# Nanobody design review: target Q9LMT1

The site on this target, UniProt Q9LMT1, mixes acidic, basic and nonpolar side chains across helices, strands and loops. Covering such a surface strips water from polar groups, so a binder has to offer them new partners while fitting the greasy patches between them.

Target sequence: MLEKESDLTAMEKPNNKHAADSFSSEDLVSPVKKAKKSEEVSGGGEAVAAVGNREAEEDKPSFVSEEKKEFLVEADVAEDKGARHTMEDVWVVLPDASLDFPGTLRCAHFAIYDGHGGRLAAEFAKKHLHLNVLSAGLPRELLDVKVAKKAILEGFRKTDELLLQKSVSGGWQDGATAVCVWILDQKVFVANIGDAKAVLARSSTTNELGNHTEAGNPLKAIVLTREHKAIYPQERSRIQKSGGVISSNGRLQGRLEVSRAFGDRHFKKFGVSATPDIHAFELTERENFMILGCDGLWEVFGPSDAVGFVQKLLKEGLHVSTVSRRLVKEAVKERRCKDNCTAIVIVFKRV

Starting nanobody: QVQLVESGGGLVQAGGSLRLSCAASGSIFSSYAMGWYRQAPGKQRELVAAIYSGGSTRYGDFVKGRFTISRGNAKNTVYLQMNSLSVEDTAVYYCATEYTVEDSETGFYYTEDYWGQGTQVTVSS

Predicted starting complex, target first:
Amino acid sequence: MLEKESDLTAMEKPNNKHAADSFSSEDLVSPVKKAKKSEEVSGGGEAVAAVGNREAEEDKPSFVSEEKKEFLVEADVAEDKGARHTMEDVWVVLPDASLDFPGTLRCAHFAIYDGHGGRLAAEFAKKHLHLNVLSAGLPRELLDVKVAKKAILEGFRKTDELLLQKSVSGGWQDGATAVCVWILDQKVFVANIGDAKAVLARSSTTNELGNHTEAGNPLKAIVLTREHKAIYPQERSRIQKSGGVISSNGRLQGRLEVSRAFGDRHFKKFGVSATPDIHAFELTERENFMILGCDGLWEVFGPSDAVGFVQKLLKEGLHVSTVSRRLVKEAVKERRCKDNCTAIVIVFKRV
Amino acid sequence: QVQLVESGGGLVQAGGSLRLSCAASGSIFSSYAMGWYRQAPGKQRELVAAIYSGGSTRYGDFVKGRFTISRGNAKNTVYLQMNSLSVEDTAVYYCATEYTVEDSETGFYYTEDYWGQGTQVTVSS
Repeated sequence: MLEKESDLTAMEKPNNKHAADSFSSEDLVSPVKKAKKSEEVSGGGEAVAAVGNREAEEDKPSFVSEEKKEFLVEADVAEDKGARHTMEDVWVVLPDASLDFPGTLRCAHFAIYDGHGGRLAAEFAKKHLHLNVLSAGLPRELLDVKVAKKAILEGFRKTDELLLQKSVSGGWQDGATAVCVWILDQKVFVANIGDAKAVLARSSTTNELGNHTEAGNPLKAIVLTREHKAIYPQERSRIQKSGGVISSNGRLQGRLEVSRAFGDRHFKKFGVSATPDIHAFELTERENFMILGCDGLWEVFGPSDAVGFVQKLLKEGLHVSTVSRRLVKEAVKERRCKDNCTAIVIVFKRV
Repeated sequence: QVQLVESGGGLVQAGGSLRLSCAASGSIFSSYAMGWYRQAPGKQRELVAAIYSGGSTRYGDFVKGRFTISRGNAKNTVYLQMNSLSVEDTAVYYCATEYTVEDSETGFYYTEDYWGQGTQVTVSS
């Protein structure tokens, strides 16, 4: 109980919805972001883009190939049911997330949807959220942070609107939390509803060469997301104002612990919201990797612990696919995570 | 700023028990995990037990069911009940916590590890 209030207090203090402005004052420098031309569509169910490197014809100007290639983005996912009978986590890994919305800005997308009451809401969000964000005007040519945040916000609203309609007609009671990342050029956008978490591993110095001197040069773990639980003051206020009752076990109407989610149609009238927190930051040489995880991962890993685990494996030269599998295996097998466990590791390699 | 104070260490006969406690004070926004590490002379510090904000626990392999970590709600205190102690358990035991710190420049939260000064546990045969 006290720890939850302490976490809530820390997580609710800053209003970072406009963090790009304050953050941008320290992100002066990334000169040219290297864009990789060969991109892979993960098993997210979208058509594999035939993008490869075929379009890099000699008669084309070098404009397309060099300006967008400062960083390579490599990512992979791992999942495990843990001790549960079902797998209600759903994920998206799209290093090239342009789909049918071409443009000069790099677009990558990663997400974990943690389903509850079934996986139908999580599957719906996997299928629709990114498309709805693109359709809402996610920038594809000229980066504008406010336009991007607006598109993400509208994408969440539209996705939940459509899901609620489908839930009525289909009799669905399902809900899903979300932690989502978009990378546009050198800017990272993080959006969340619920208790899944995104953590960034960042160098403690501005030196991109790595620092071997401080007790093995540890990376700082930066928590990019705020949990949304019914007991947290801002969330509790909205719920109670809507007539919701938070029971002694911390659940809305005695049933729902999270205060924001897609779906959960019967709880929407009690203040359950699909409105995300959205934060943005610039990639520099200091950002090494991100970890997205459902609550199952974070129940057995503190953020610094997870960052240290991943950093060690990356230093050993392991590919991101092995790193993500090792992280989930540690959570489930060694740390005895009982819940569904899903993690996405996103590595930023300077080239 | 953050202070972690360990207590409960001391001298004990092999097969005996000790209960360590750690109290956290100061300005803490939140804690993701609290736990115990130990370090014998000339050896690396190793995890003994951790308890996470959700109540999940983790133990070092050498514990083998002999130790139990628990958290005192509303007290910012963790306890380590150590039973069936052997000479190999002799070490300095450190309380540690991982908690968030607001970055005033960005408004994001980063985590830090804080360590207590340690308490000596000595197991005699």

Every structure and outcome here comes from computation rather than measurement. Numbering is sequential along each chain, not an antibody scheme, and residues belong to the binder unless marked as the target's.

## 1. R58D+E98Y

These edits reverse a CDR2 charge and replace a CDR3 acid with an aromatic ring. The starting design has no reliable pose, so the old contacts are unknown. The prediction on the target is a probable wash. The variant also fails to settle, and the start remains the running best.

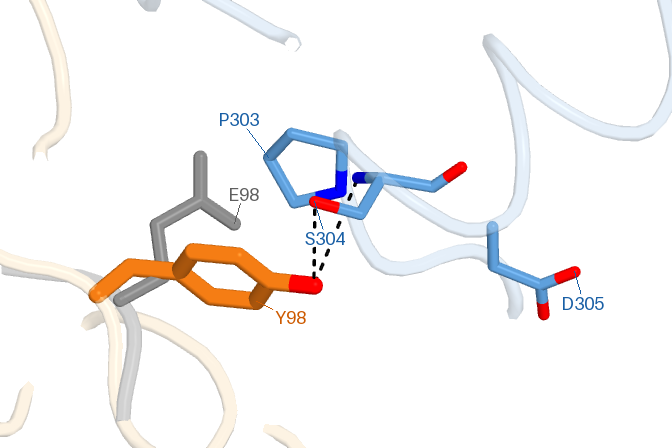
E98Y is shown near target P303, S304 and D305, with the old side chain gray, the new one orange and target residues blue. The close-ups each come from a single predicted structure, whose polar contacts are dashed; a bond that most other predictions lack is treated as absent in the text.

## 2. T97A+F108I+Y109W

Three CDR3 side chains, none with assignable contacts, change size or shape. In the model, this neither helps nor hurts binding. No credible pose emerges, and the edits are dropped.

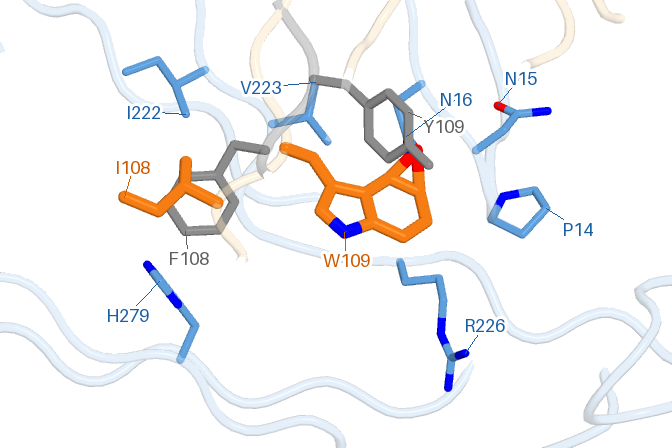
Y109W and F108I are shown near target I222, V223, R226 and H279.

## 3. S27R+I28T+T97A

CDR1 gains a charge and a hydroxyl while T97 shrinks, again without known partners. When these edits are introduced, the predicted complex is no different. Its placement stays uncertain, and the start is retained.

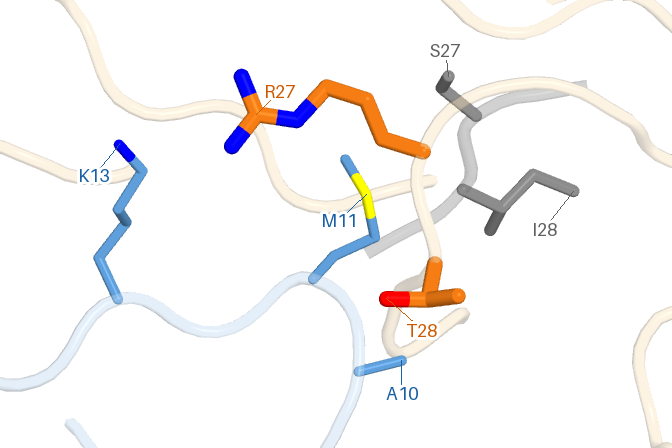
S27R and I28T are shown near target A10, M11 and K13.

## 4. S31R+G54K+T97A+D113Y

CDR1 and CDR2 each gain a positive charge, while CDR3 takes T97A and trades an acid for tyrosine. The old residues have no defined contacts. As modelled, this variant may well bind far more tightly than the running best, which it replaces.

A pose now appears. K54 forms a salt bridge with target D295 and rests against target E299, despite the like charge of target K229 nearby. Y113 lies against target S304, R31 grazes target E3, and A97 has no steady partner. K54 and Y113 are plausible contributors, though neither is tested alone.

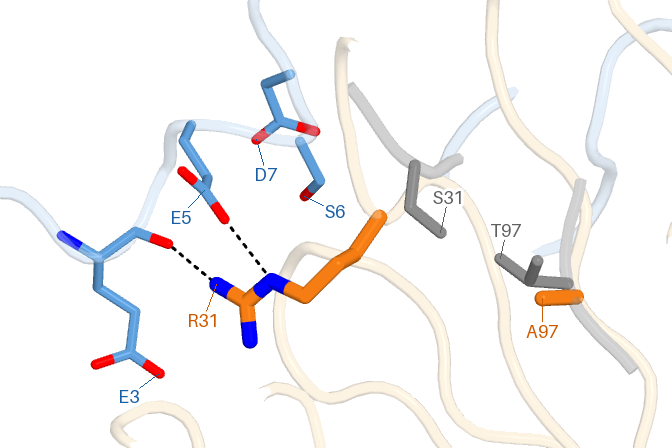
S31R and T97A are shown with target E3, E5, S6 and D7.

## 5. R31H+Y32T+S53K+T106W

Beforehand, R31 grazes target E3, Y32 covers target P303, T106 meets target F23, and S53 has no steady partner. Taken together, the edits appear to disfavor predicted binding strongly and are dropped.

The pose dissolves. Losing an aromatic ring against proline could explain this, as could crowding by the new tryptophan or lysine.

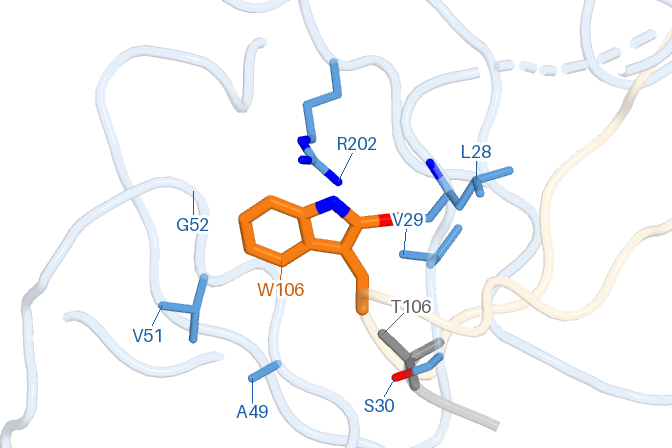
T106W is shown near target L28, V29, S30 and R202.

## 6. R31S+Y99T+T106I

R31 again starts by target E3 and T106 on target F23, while Y99 makes no lasting contact. The computed result is a probable wash, so variant 4 stays.

In a different pose, I106 meets target I222, a reasonable nonpolar pairing. S31 and T99 have no steady partners, suggesting that the light R31 contact is dispensable.

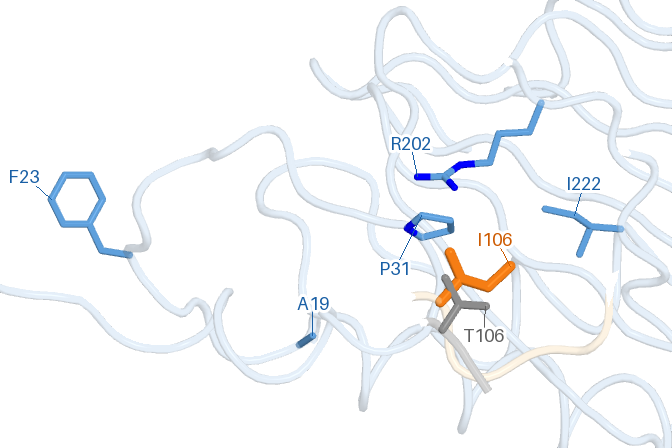
T106I is shown near target F23, R202 and I222.

## 7. E98F+Y110Q+T111I

E98 and T111 both hydrogen-bond to the side chain and backbone of target S304. T111 also pairs backbones with target A221, and Y110 lies across target K220 and I222. In the model, replacing all three hurts binding badly, and variant 4 stays.

No reliable pose survives. Phenylalanine and isoleucine side chains cannot supply those hydrogen bonds, and glutamine lacks tyrosine's broad face. Any of these losses could be responsible.

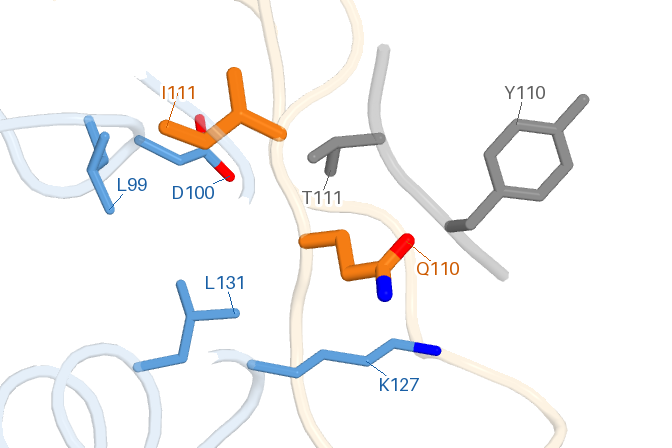
T111I and Y110Q are shown with target L99, D100, K127 and L131.

## 8. I28T+R31D+Y99V+T100E

Of the old residues, only R31 reaches the target, lightly, at its E3. When these edits are introduced, the predicted complex is far tighter, and this becomes the running best.

The pose changes, yet none of the new side chains holds a steady contact, so their contacts do not explain the gain. A more negative binder may suit the site's lysines and arginines.

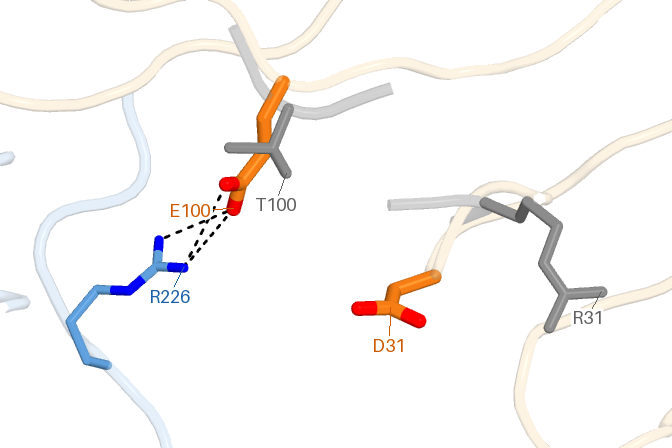
R31D and T100E are shown with target R226.

## 9. D31S+V101T+S104E

This variant moves an acid from CDR1 to CDR3 and makes position 101 polar. None of the old residues has a lasting target contact. As modelled, it may well bind as tightly as the running best, which stays.

The new residues are also unpartnered, but the pose shifts. Y37 meets target S25, R45 meets target F23, and Y52 hydrogen-bonds to target R335. Salt bridges break between D103 and target K220, and between E105 and target R202 and R286. Gains and losses plausibly cancel.

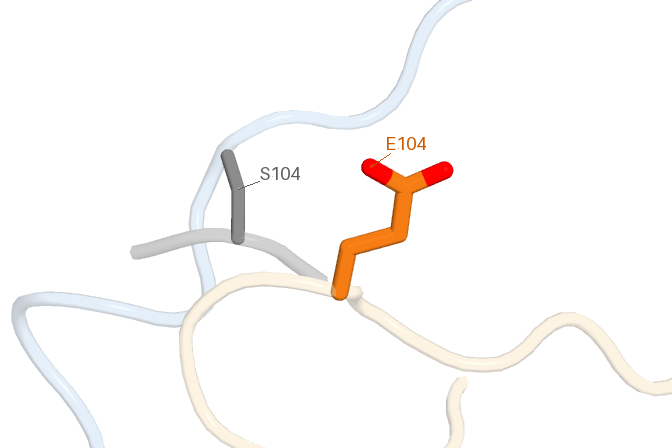
S104E is shown with no target residue close enough to draw.

## 10. F29S+D31S+S104E

The same relocation of an acid now accompanies removal of a CDR1 ring. None of the old residues steadily touches the target. Taken together, the edits appear to favor predicted binding, and they are carried forward.

The pose shifts without the new residues gaining partners. An indirect effect on loop shape is possible, but the contacts leave the reason open.

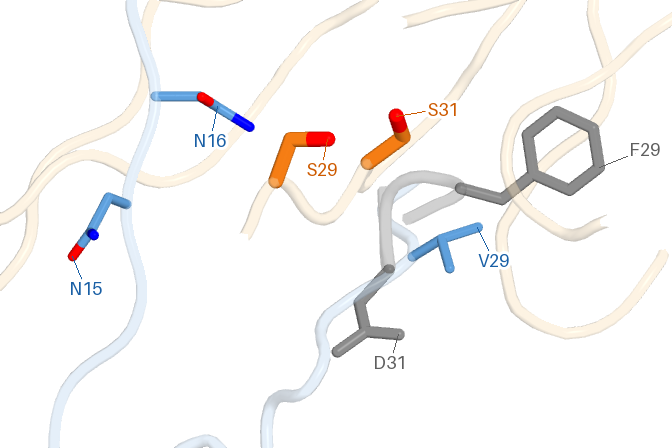
D31S and F29S are shown with target N15, N16 and V29.

## 11. S27F+S29F+E104S

Two CDR1 serines become aromatic and E104 reverts, all at positions without steady contacts. The prediction is a probable large impairment, so variant 10 stays.

The new residues remain unengaged as the pose shifts. Y32 leaves target P303, D103 loses target K220, and E100 switches its salt bridge from target R226 to target K197. Y109 comes against target R226, apparently too little compensation.

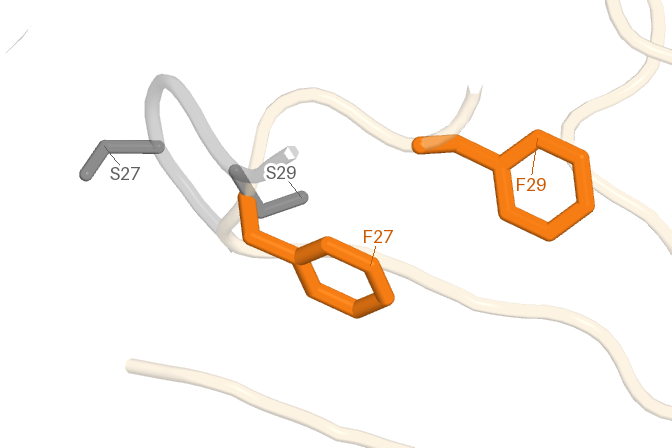
S29F and S27F are shown with no target residue close enough to draw.

## 12. S29F+A33V+E104S

The same two reversions accompany a bulkier residue at 33. None of the old residues holds a target contact. In the model, the set hurts binding severely and is dropped.

No dependable pose remains. Valine might disturb neighboring Y32, but its effect cannot be separated from the reversions.

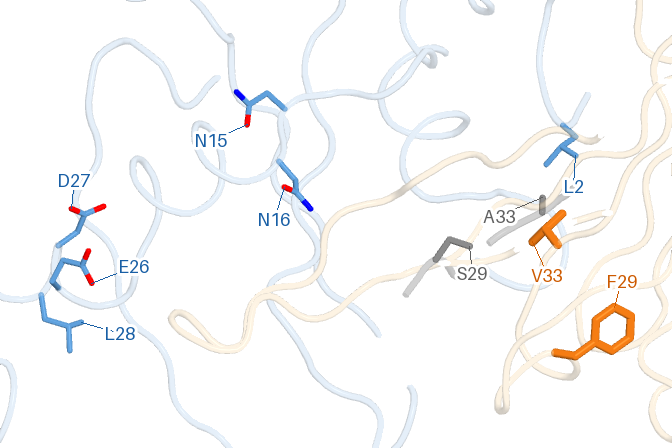
A33V and S29F are shown with target N15, N16, E26 and L28.

## 13. T28I+S29F+V101T

T28 brushes target N15, while S29 and V101 lack steady partners. When these edits are introduced, the predicted complex is essentially no different, and variant 10 stays.

In a shifted pose, F29 brushes target L28 and S56 hydrogen-bonds to the backbone of target E299, while I28 and T101 are unengaged. F29 thus seems tolerable in this setting, which retains E104.

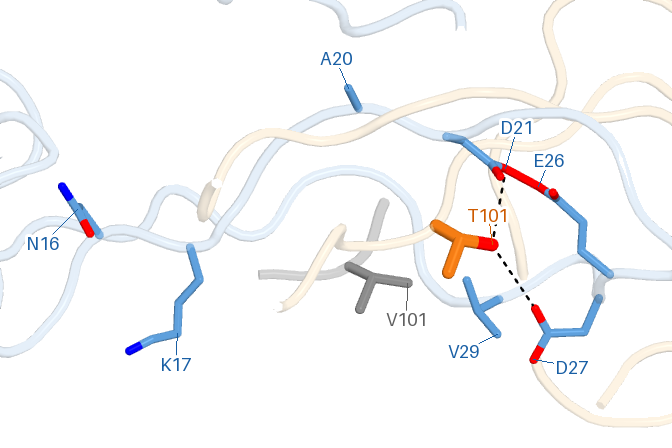
V101T is shown with target N16, K17, A20 and D21.

## 14. S29F+G35S+E104S

The paired reversions return with a serine replacing G35, and again the old residues have no lasting contacts. As modelled, this variant may well bind far less tightly than the running best, and it is dropped.

It has no reliable pose. All three variants combining S29F and E104S fare much worse, hinting that E104 matters indirectly. However, each carries a third edit, and variant 8 accommodates F29 and S104 alongside D31, so context probably matters.

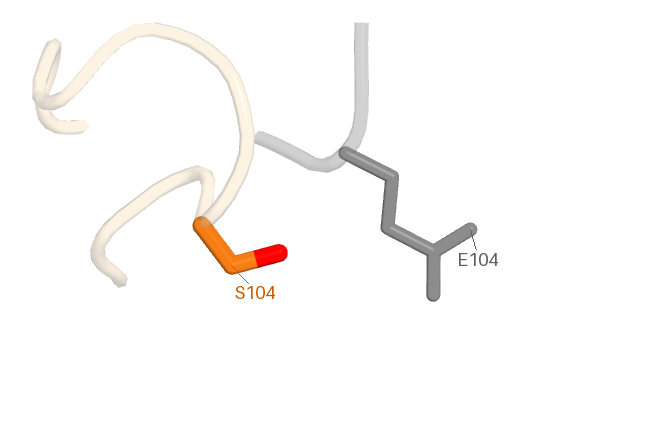
E104S is shown with no target residue close enough to draw.

## The resulting design and its interface

Variant 10 is the overall best, with a confidently modelled interface and far better predicted binding than the start. It carries I28T+F29S+S31R followed by the return of position 31 to serine, for a net change of I28T+F29S+G54K+T97A+Y99V+T100E+S104E+D113Y.

Final sequence: QVQLVESGGGLVQAGGSLRLSCAASGSTSSSYAMGWYRQAPGKQRELVAAIYSKGSTRYGDFVKGRFTISRGNAKNTVYLQMNSLSVEDTAVYYCAAEVEVEDEETGFYYTEYYWGQGTQVTVSS

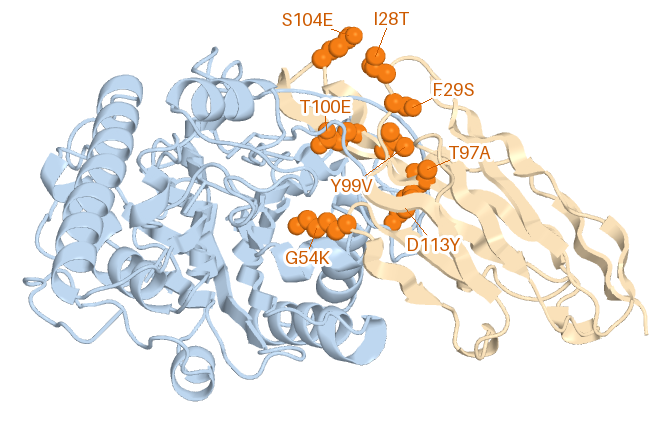
The final complex shows the target in pale blue and the binder in pale orange, with side chains that differ from the start as orange spheres.

The predictions favor a CDR3 that runs along a target strand, with Y109 and T111 pairing backbones with target V223 and A221. Aromatic rings supply the packing: F108 against target L8, I222, L224 and H279, and Y110 against target K220 and I222. Target S304 takes hydrogen bonds from polar E98 and T111, with Y113 alongside.

Acids suit the target's basic residues: E100 pairs with target R226, D103 with target K220, and E105 with target R202 and R286. Outside CDR3, basic K54 meets target D195 and D295, Y52 covers target E299 and V300, and Y32 rests on target P303.

Because every edit comes in a group, these preferences remain inferences. The predictions favor keeping the ring at 32 and the E98, Y110 and T111 cluster, and avoiding the combination of S29F and E104S, even though neither position steadily touches the target.